Target, bacterial catabolite activator protein: MQNTTPFRELWLKFSEEELLPEADSLLRDAPDVVRNSVTTLHIYNGQNLICQGDPAQAVYIILDGEFIVNKQAENGKQVGLTFCYRGEFLGEMEAICRQAYRYDVIALSDCRVLRMPAATFLSWLSQDHRLSLLLNRQLAKRCLINGEQRLMNAVDSIENNLLYMLTQISGHQIHLPRDMLASILGTSRRHTDKVLLRLKTQGKITLSEGVIGLVKPD

Starting minibinder: MIPLVLLVVLYYLEQIIFDIAASFDDDDDDDSEESRRSRRRSLEEMEEVIDELLESLDDESDMDDETKEARKEILEEVKELIRRLIRELED

Here is the predicted structure of the unmutated complex.
Amino acid sequence: MQNTTPFRELWLKFSEEELLPEADSLLRDAPDVVRNSVTTLHIYNGQNLICQGDPAQAVYIILDGEFIVNKQAENGKQVGLTFCYRGEFLGEMEAICRQAYRYDVIALSDCRVLRMPAATFLSWLSQDHRLSLLLNRQLAKRCLINGEQRLMNAVDSIENNLLYMLTQISGHQIHLPRDMLASILGTSRRHTDKVLLRLKTQGKITLSEGVIGLVKPD
Amino acid sequence: MIPLVLLVVLYYLEQIIFDIAASFDDDDDDDSEESRRSRRRSLEEMEEVIDELLESLDDESDMDDETKEARKEILEEVKELIRRLIRELED
Repeated sequence: MQNTTPFRELWLKFSEEELLPEADSLLRDAPDVVRNSVTTLHIYNGQNLICQGDPAQAVYIILDGEFIVNKQAENGKQVGLTFCYRGEFLGEMEAICRQAYRYDVIALSDCRVLRMPAATFLSWLSQDHRLSLLLNRQLAKRCLINGEQRLMNAVDSIENNLLYMLTQISGHQIHLPRDMLASILGTSRRHTDKVLLRLKTQGKITLSEGVIGLVKPD
Repeated sequence: MIPLVLLVVLYYLEQIIFDIAASFDDDDDDDSEESRRSRRRSLEEMEEVIDELLESLDDESDMDDETKEARKEILEEVKELIRRLIRELED
């Protein structure tokens, strides 16, 4: 029976070439109680890391892979495409605001994350101004990117959103259930299938065994 | 308290950005117009909070100059985004 690997051993297990940027530095300097609280989780392509409405009892840091925050209006309308990558935090704002998780967070590839109890995260945040500055920068950058996209492009086509999604994922490929992909794109399963066929016929994507890939751009 | 207040403002600002995107197809509807006024009012309140944070930052004695400058830069960029969003909701 395997126990949770200690934080120090987890970092050594990942080569120095794969060190997280700013988050690594902060975690390396964190108190032992913080470092000893983290565990590694593997989240496979298409699985939820975070389910909307669950109690925000953990904060996550992405080690590897890509996630999408599934921000969809009640009527199924797409309201934004927010991608999260290595070094970014997830669930931190719900922990800070003491609210349930606001959106589903779905893996777009095979991912690894560090999991920290929310109470430990909040204690760490209260003691280290470098963490609060990092979070200020990351969240502000996210707001600026999303705000600019909305100010410049009020509506984008389903085709363009799919192509954009493919550019945001390492390897430029996604493999998701069609109903989940349609939900992320904010449209019907039938319309999603039509868009995929159209893009394939145009030579812009490949479709093989449920894998959707971007054709090498010129 | 400046970092935590800024984080809360940014969290709710992201919500307003998404609400604007969700309401894009709602032209000239009375409910849509009321929603636009409510969002505009919220953004104006956020701008006021940002201004208060900028003033407080200048007086912060426990923060070094490099950290003050970094946070000031963030606050100014967020303020400009808020102002642009307010203009988008004006009519």

All structures and binding outcomes here are computer predictions, not measurements.

## Design 1

Could A22->I strengthen the binder's hold on the target?

Prediction: Yes, it likely boosts binding by a large margin.

A22, in the binder's first helix, only grazes target A73 and V79. Isoleucine reaches K71, V79 and L81 on the target's strands, probably filling hydrophobic space that a methyl group cannot. Nearby, binder F18 moves from target K71 and V79 to L81 and T82, and binder E14 switches its salt bridge from target K71 to R142. This design becomes the reference, against which the next is judged.

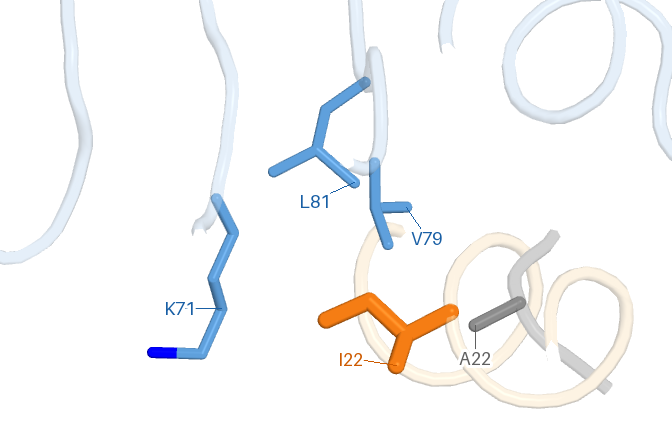
A22->I beside target K71, V79 and L81, with the old binder overlaid on the new pose, the old side chain gray, the new one orange and target residues blue. Only one of the repeated predictions is pictured each time, with dashes for its possible hydrogen bonds; some don't hold up in repeat predictions, and the text doesn't count them.

## Design 2

What does F18->Y + F24->L + I74->E do to binding?

Prediction: It severely impairs binding.

In the reference, binder F18 rests against target L81, T82 and Y103, F24 has no stable partner, and I74, in the third helix, lies against target N136 and R137. The variant yields no reliable pose, so its contacts cannot be read. Placing a hydroxyl or a charge where a nonpolar group was covered could be costly, but neither change is isolated. The reference stays.

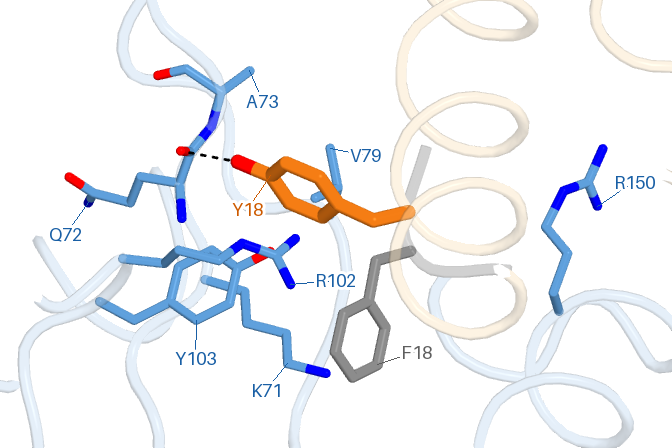
F18->Y with target K71, Q72, A73, V79, R102, Y103 and R150.

## Design 3

Is P3->Y + I17->L + A21->D an upgrade over the reference?

Prediction: No, it is a large downgrade in expected binding.

All three sit in the binder's first helix. P3's backbone hydrogen bond to target N136 gives way to a contact between Y3 and target H129. I17 spans target C143, N146 and G147, whereas leucine keeps only C143. A21 leans on target R150, which aspartate hardly reaches despite its complementary charge. Binder E14 also loses its salt bridge to target R142. Any of these losses may contribute, and none of the substitutions is kept.

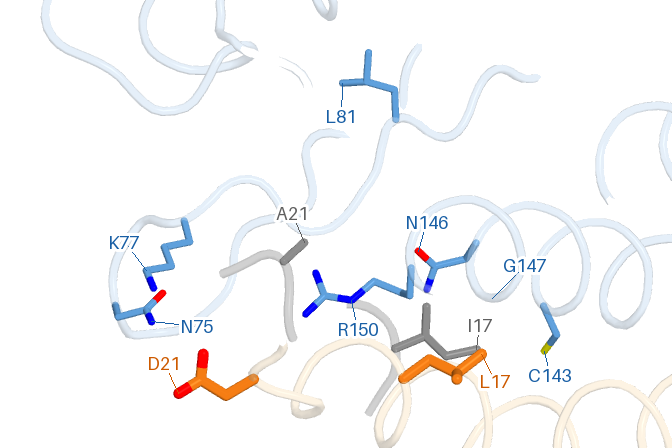
I17->L and A21->D with target N75, K77, L81, C143, N146, G147 and R150.

## Design 4

Would you keep F18->N or drop it?

Prediction: Drop it; modelled binding suffers.

The binder's phenyl ring covers target L81, T82 and Y103. The smaller, polar asparagine instead touches target V79 and hydrogen-bonds to Y103. Binder I22 also loses target K71 and L81, while E14 returns its salt bridge from R142 to K71. With these neighbours, the new hydrogen bond apparently does not repay the lost packing. The reference keeps F18.

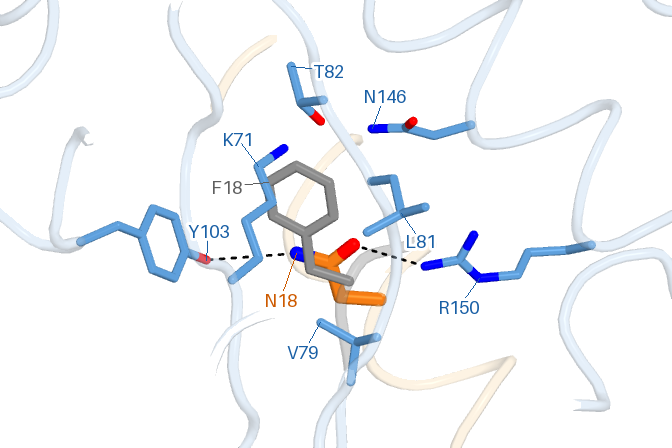
F18->N with target K71, V79, L81, T82, Y103, N146 and R150.

## Design 5

What is the verdict on E14->Y + R71->Y?

Prediction: Favourable, with better expected binding.

Binder E14 gives up its salt bridge to target R142. Tyrosine settles among target L81, T82, Y103, L139, R142 and C143 and hydrogen-bonds to T82. This largely uncharged pocket between strands and helix plausibly suits a ring with a polar tip.

In the binder's third helix, R71 hydrogen-bonds to target S132 and N136 and touches L133. Y71 lies against L133 and N136 and hydrogen-bonds to the L133 backbone. The tyrosines arrive together, so the credit cannot be divided. Both enter the reference.

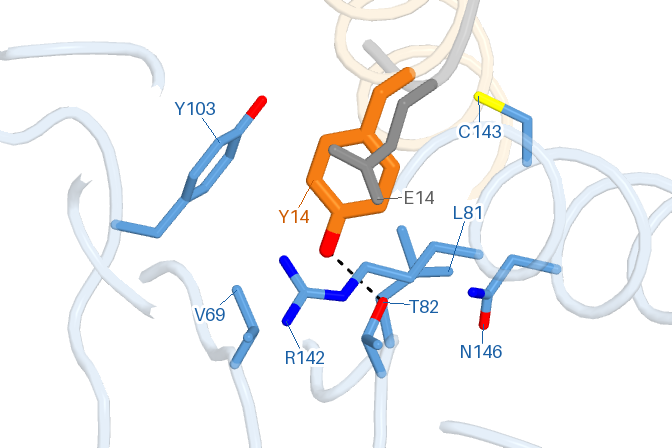
E14->Y with target V69, L81, T82, Y103, R142, C143 and N146.

## Design 6

Is binding better after L6->K + I17->V, or not?

Prediction: It is not. Modelled binding is far worse.

Binder L6 rests on target N136, while lysine hydrogen-bonds to target H129 instead. Binder I17 meets target L81, C143, N146 and G147; the shorter valine meets L139, R142 and C143, with a backbone hydrogen bond to N146. The whole pose shifts, and binder L7 leaves target M93 and L135. The first helix seems to lose its seating, though either substitution could be responsible. The reference stands.

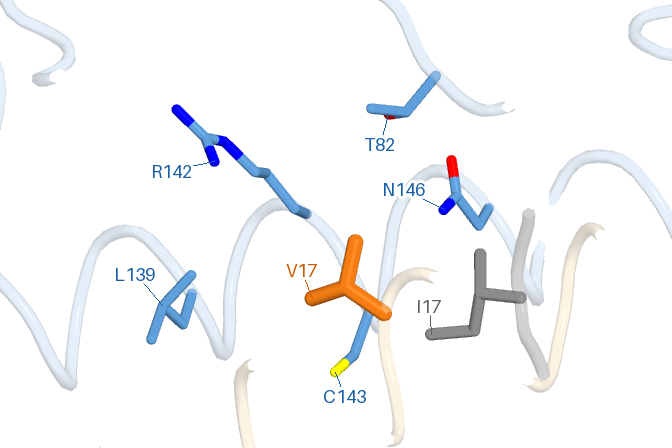
I17->V with target T82, L139, R142, C143 and N146, the old binder overlaid on the new pose.

## Design 7

Could L6->S + E77->M raise the binder's affinity?

Prediction: No, binding likely stays about level.

Serine replaces binder L6's packing against target N136 with a hydrogen bond to the same residue. In the third helix, methionine touches target L144 just as binder E77 does. Both positions keep their partners, which may explain the small effect. Neither substitution is carried forward.

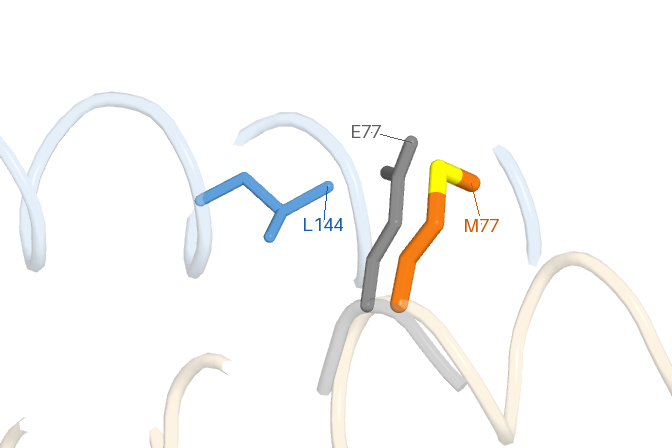
E77->M beside target L144.

## Design 8

What does Y11->W + Q15->V + F18->N do to binding?

Prediction: It enhances binding.

Binder Y11 touches target M93 and C97 and hydrogen-bonds to E94. Tryptophan gives up C97 and that bond but spreads its larger ring across M93, E94, R102 and Y103. V15 keeps Q15's contact with target R102. N18 abandons F18's contacts with target V69, N70, K71 and V79, retains L81 and Y103, and hydrogen-bonds to Y103 and N146.

F18->N alone is unfavourable in design 4. Here it may suit its new aromatic neighbours, or the other substitutions may outweigh its cost. All three join the reference.

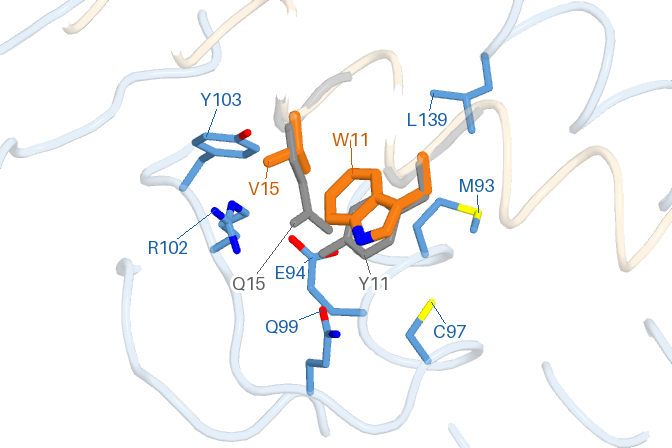
Y11->W and Q15->V with target M93, E94, C97, Q99, R102, Y103 and L139.

## Design 9

Is I20->E + I22->Y an upgrade over the reference?

Prediction: No, it is a sideways move for expected binding.

Binder I20's contact with target R150 becomes a salt bridge. Tyrosine at binder position 22 keeps target V79 but trades K71 for Q78. Binder D19 gains salt bridges to target K71 and R102, while binder N18 loses target Y103 and binder D25 loses its bridge to target K77. Gains and losses may cancel, and exposed salt bridges often add little because water competes for the charges. The reference is unchanged.

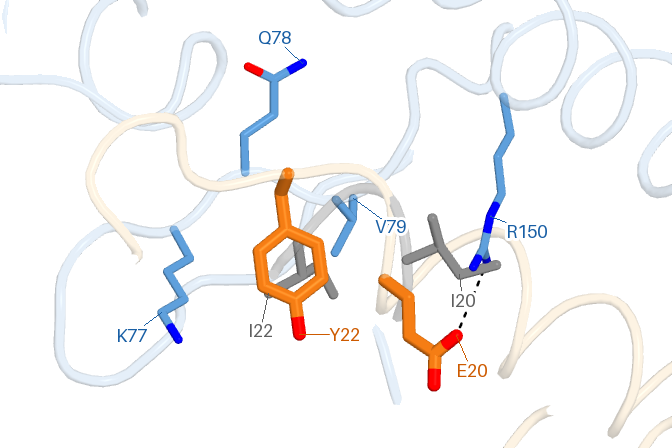
I22->Y and I20->E with target K77, Q78, V79 and R150, the old binder overlaid on the new pose.

## Design 10

Would you keep L13->H + V15->A + E77->W or drop it?

Prediction: Drop it; modelled binding suffers badly.

Histidine keeps binder L13's contact with target C143 but is more polar. Alanine scarcely reaches target R102, which binder V15 touches. Binder W77 retains target L144 and adds target F14. Elsewhere, binder Y14 loses target Y103, and binder I20 and D25 lose their hold on target R150 and K77. A loosened first helix is a plausible cause, but no single substitution can be blamed. The reference stays.

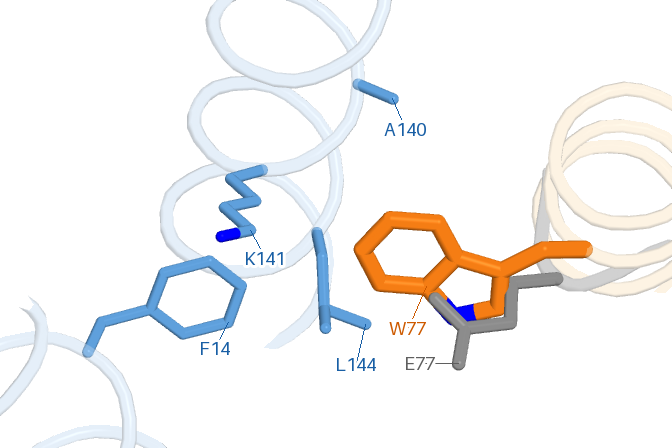
E77->W with target F14, A140, K141 and L144.

## Design 11

What is the verdict on Y14->N?

Prediction: Unfavourable, with weaker expected binding.

Binder Y14 hydrogen-bonds to target T82 and nestles against T82, Y103, L139 and R142. Asparagine loses these contacts, touching target C143 and hydrogen-bonding to N146, while binder N18 loses its own bond to N146. This lone substitution suggests that the pocket needs tyrosine's reach and bulk, so Y14 is retained.

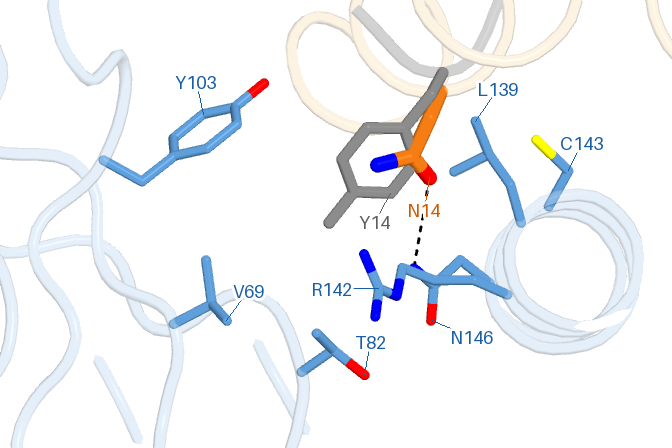
Y14->N with target V69, T82, Y103, L139, R142, C143 and N146.

## Design 12

Is binding better after V15->P + F24->M + D25->Y, or not?

Prediction: It is not. Modelled binding is worse.

Proline only brushes target R102, binder V15's partner, and lacks the backbone NH that a mid-helix position needs. Binder F24 skims target R150 and G186, while M24 finds no lasting partner. In the following loop, D25's salt bridge to target K77 gives way to a contact between Y25 and target H191. The pose shifts, and binder Y14 loses its hydrogen bond to target T82. Helix distortion or the lost bridge could be responsible. None of these is kept.

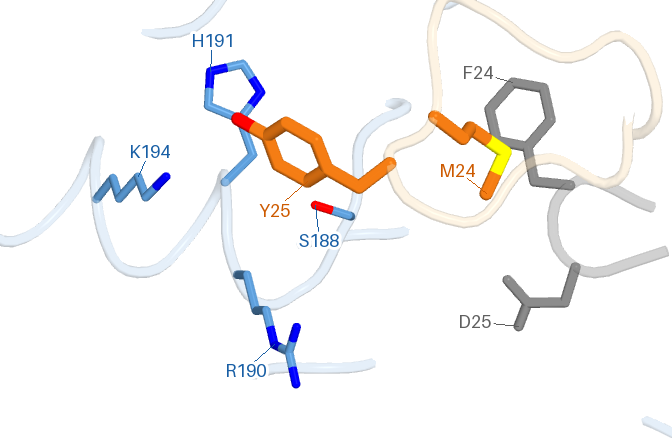
D25->Y and F24->M with target S188, R190, H191 and K194, the old binder overlaid on the new pose.

## Design 13

Could V15->I tighten binding?

Prediction: No, binding likely stays about the same.

At binder position 15, both branched side chains rest against target R102. Isoleucine's extra carbon finds no new partner and apparently adds little. The reference keeps valine.

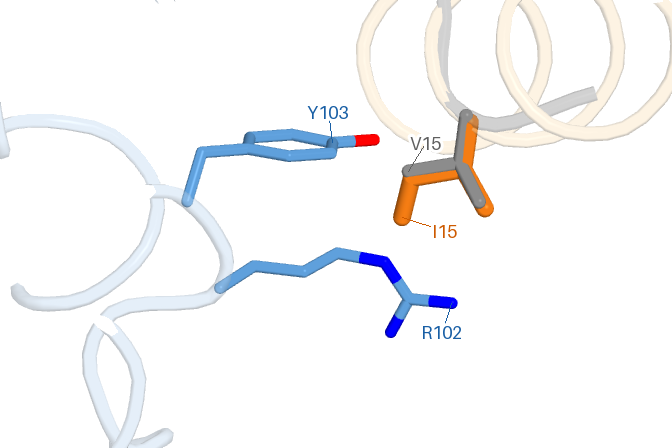
V15->I with target R102 and Y103.

## Design 14

What does L6->Q + R84->Y do to binding?

Prediction: It greatly impairs binding.

In the reference, binder L6 touches target N136, and R84, in the third helix, forms a salt bridge with target E148 while lying against L151. No trustworthy pose emerges for the variant. Tyrosine cannot preserve that charge pair, and serine at position 6 is tolerated in design 7, which casts some suspicion on R84->Y. Glutamine may behave differently from serine, however. The reference stands.

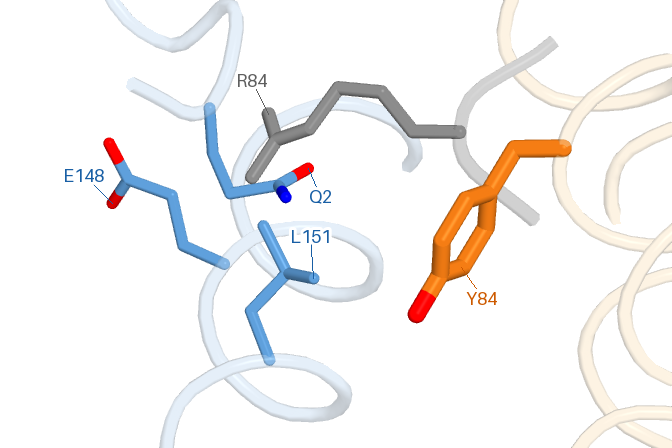
R84->Y with target Q2, E148 and L151.

## Design 15

Is V8->D + F24->M an upgrade over the reference?

Prediction: No, expected binding is essentially unchanged.

Binder V8 grazes target M93, and aspartate similarly grazes C97. Methionine loses binder F24's faint contacts with target R150 and G186, and binder I20 also leaves R150. Both substituted positions are peripheral, which probably explains the tolerance. Neither change is adopted.

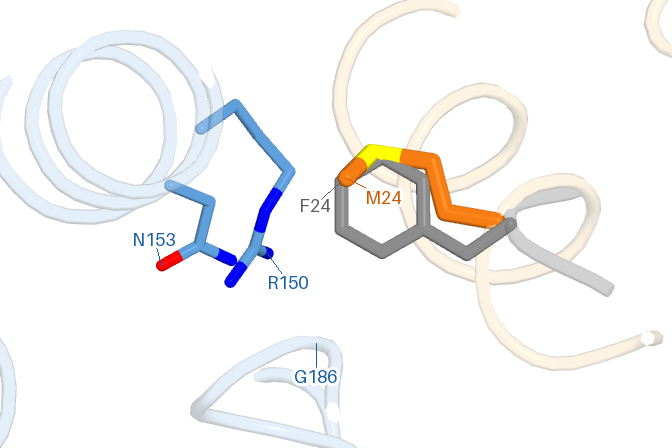
F24->M with target R150, N153 and G186.

## What the target wants

The best design is design 8, which carries Y11->W + E14->Y + Q15->V + F18->N + A22->I + R71->Y. It has a confidently modelled interface and is predicted to bind far better than the start.

Final sequence: MIPLVLLVVLWYLYVIINDIAISFDDDDDDDSEESRRSRRRSLEEMEEVIDELLESLDDESDMDDETKEAYKEILEEVKELIRRLIRELED

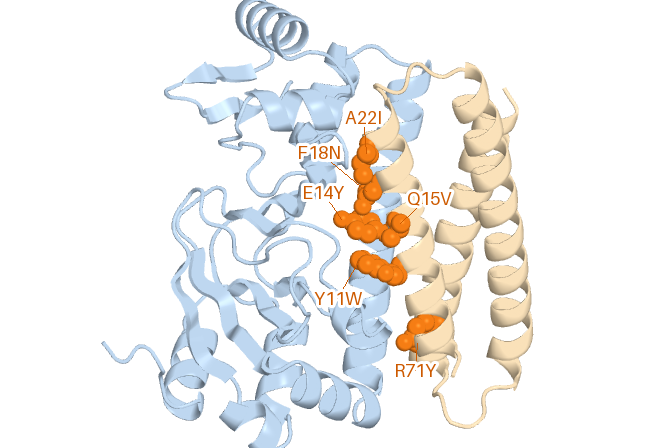
The final complex, with the target pale blue, the binder pale orange and side chains that differ from the start as orange spheres.

The predictions favor a first helix with substantial side chains against the target's strands and helices. The clearest evidence supports isoleucine over alanine at binder position 22, against target K71 and V79, and tyrosine at 14, reaching target T82, Y103, L139 and R142. W11, V15, N18 and Y71 are supported only in combination; N18 fares worse when introduced alone, and isoleucine serves as well as valine at 15.

Binder L7, L10, L13 and I17 supply hydrophobic contacts along the target helix from L135 to G147. In the binder's third helix, Y71, I74, L81 and L85 cover the target from L133 to L151. Binder R84 and D25 add salt bridges to target E148 and K77. These roles are inferred from contacts, without individual tests.

The predictions argue against shrinking Y14 to asparagine. Less firmly, because the substitutions come in groups, they discourage replacing I17, putting alanine or proline at 15, charging position 74, or removing the charges at 25 and 84. Peripheral positions 8 and 24 appear tolerant, and extra salt bridges around 19 and 20 bring no net predicted gain in the design that forms them.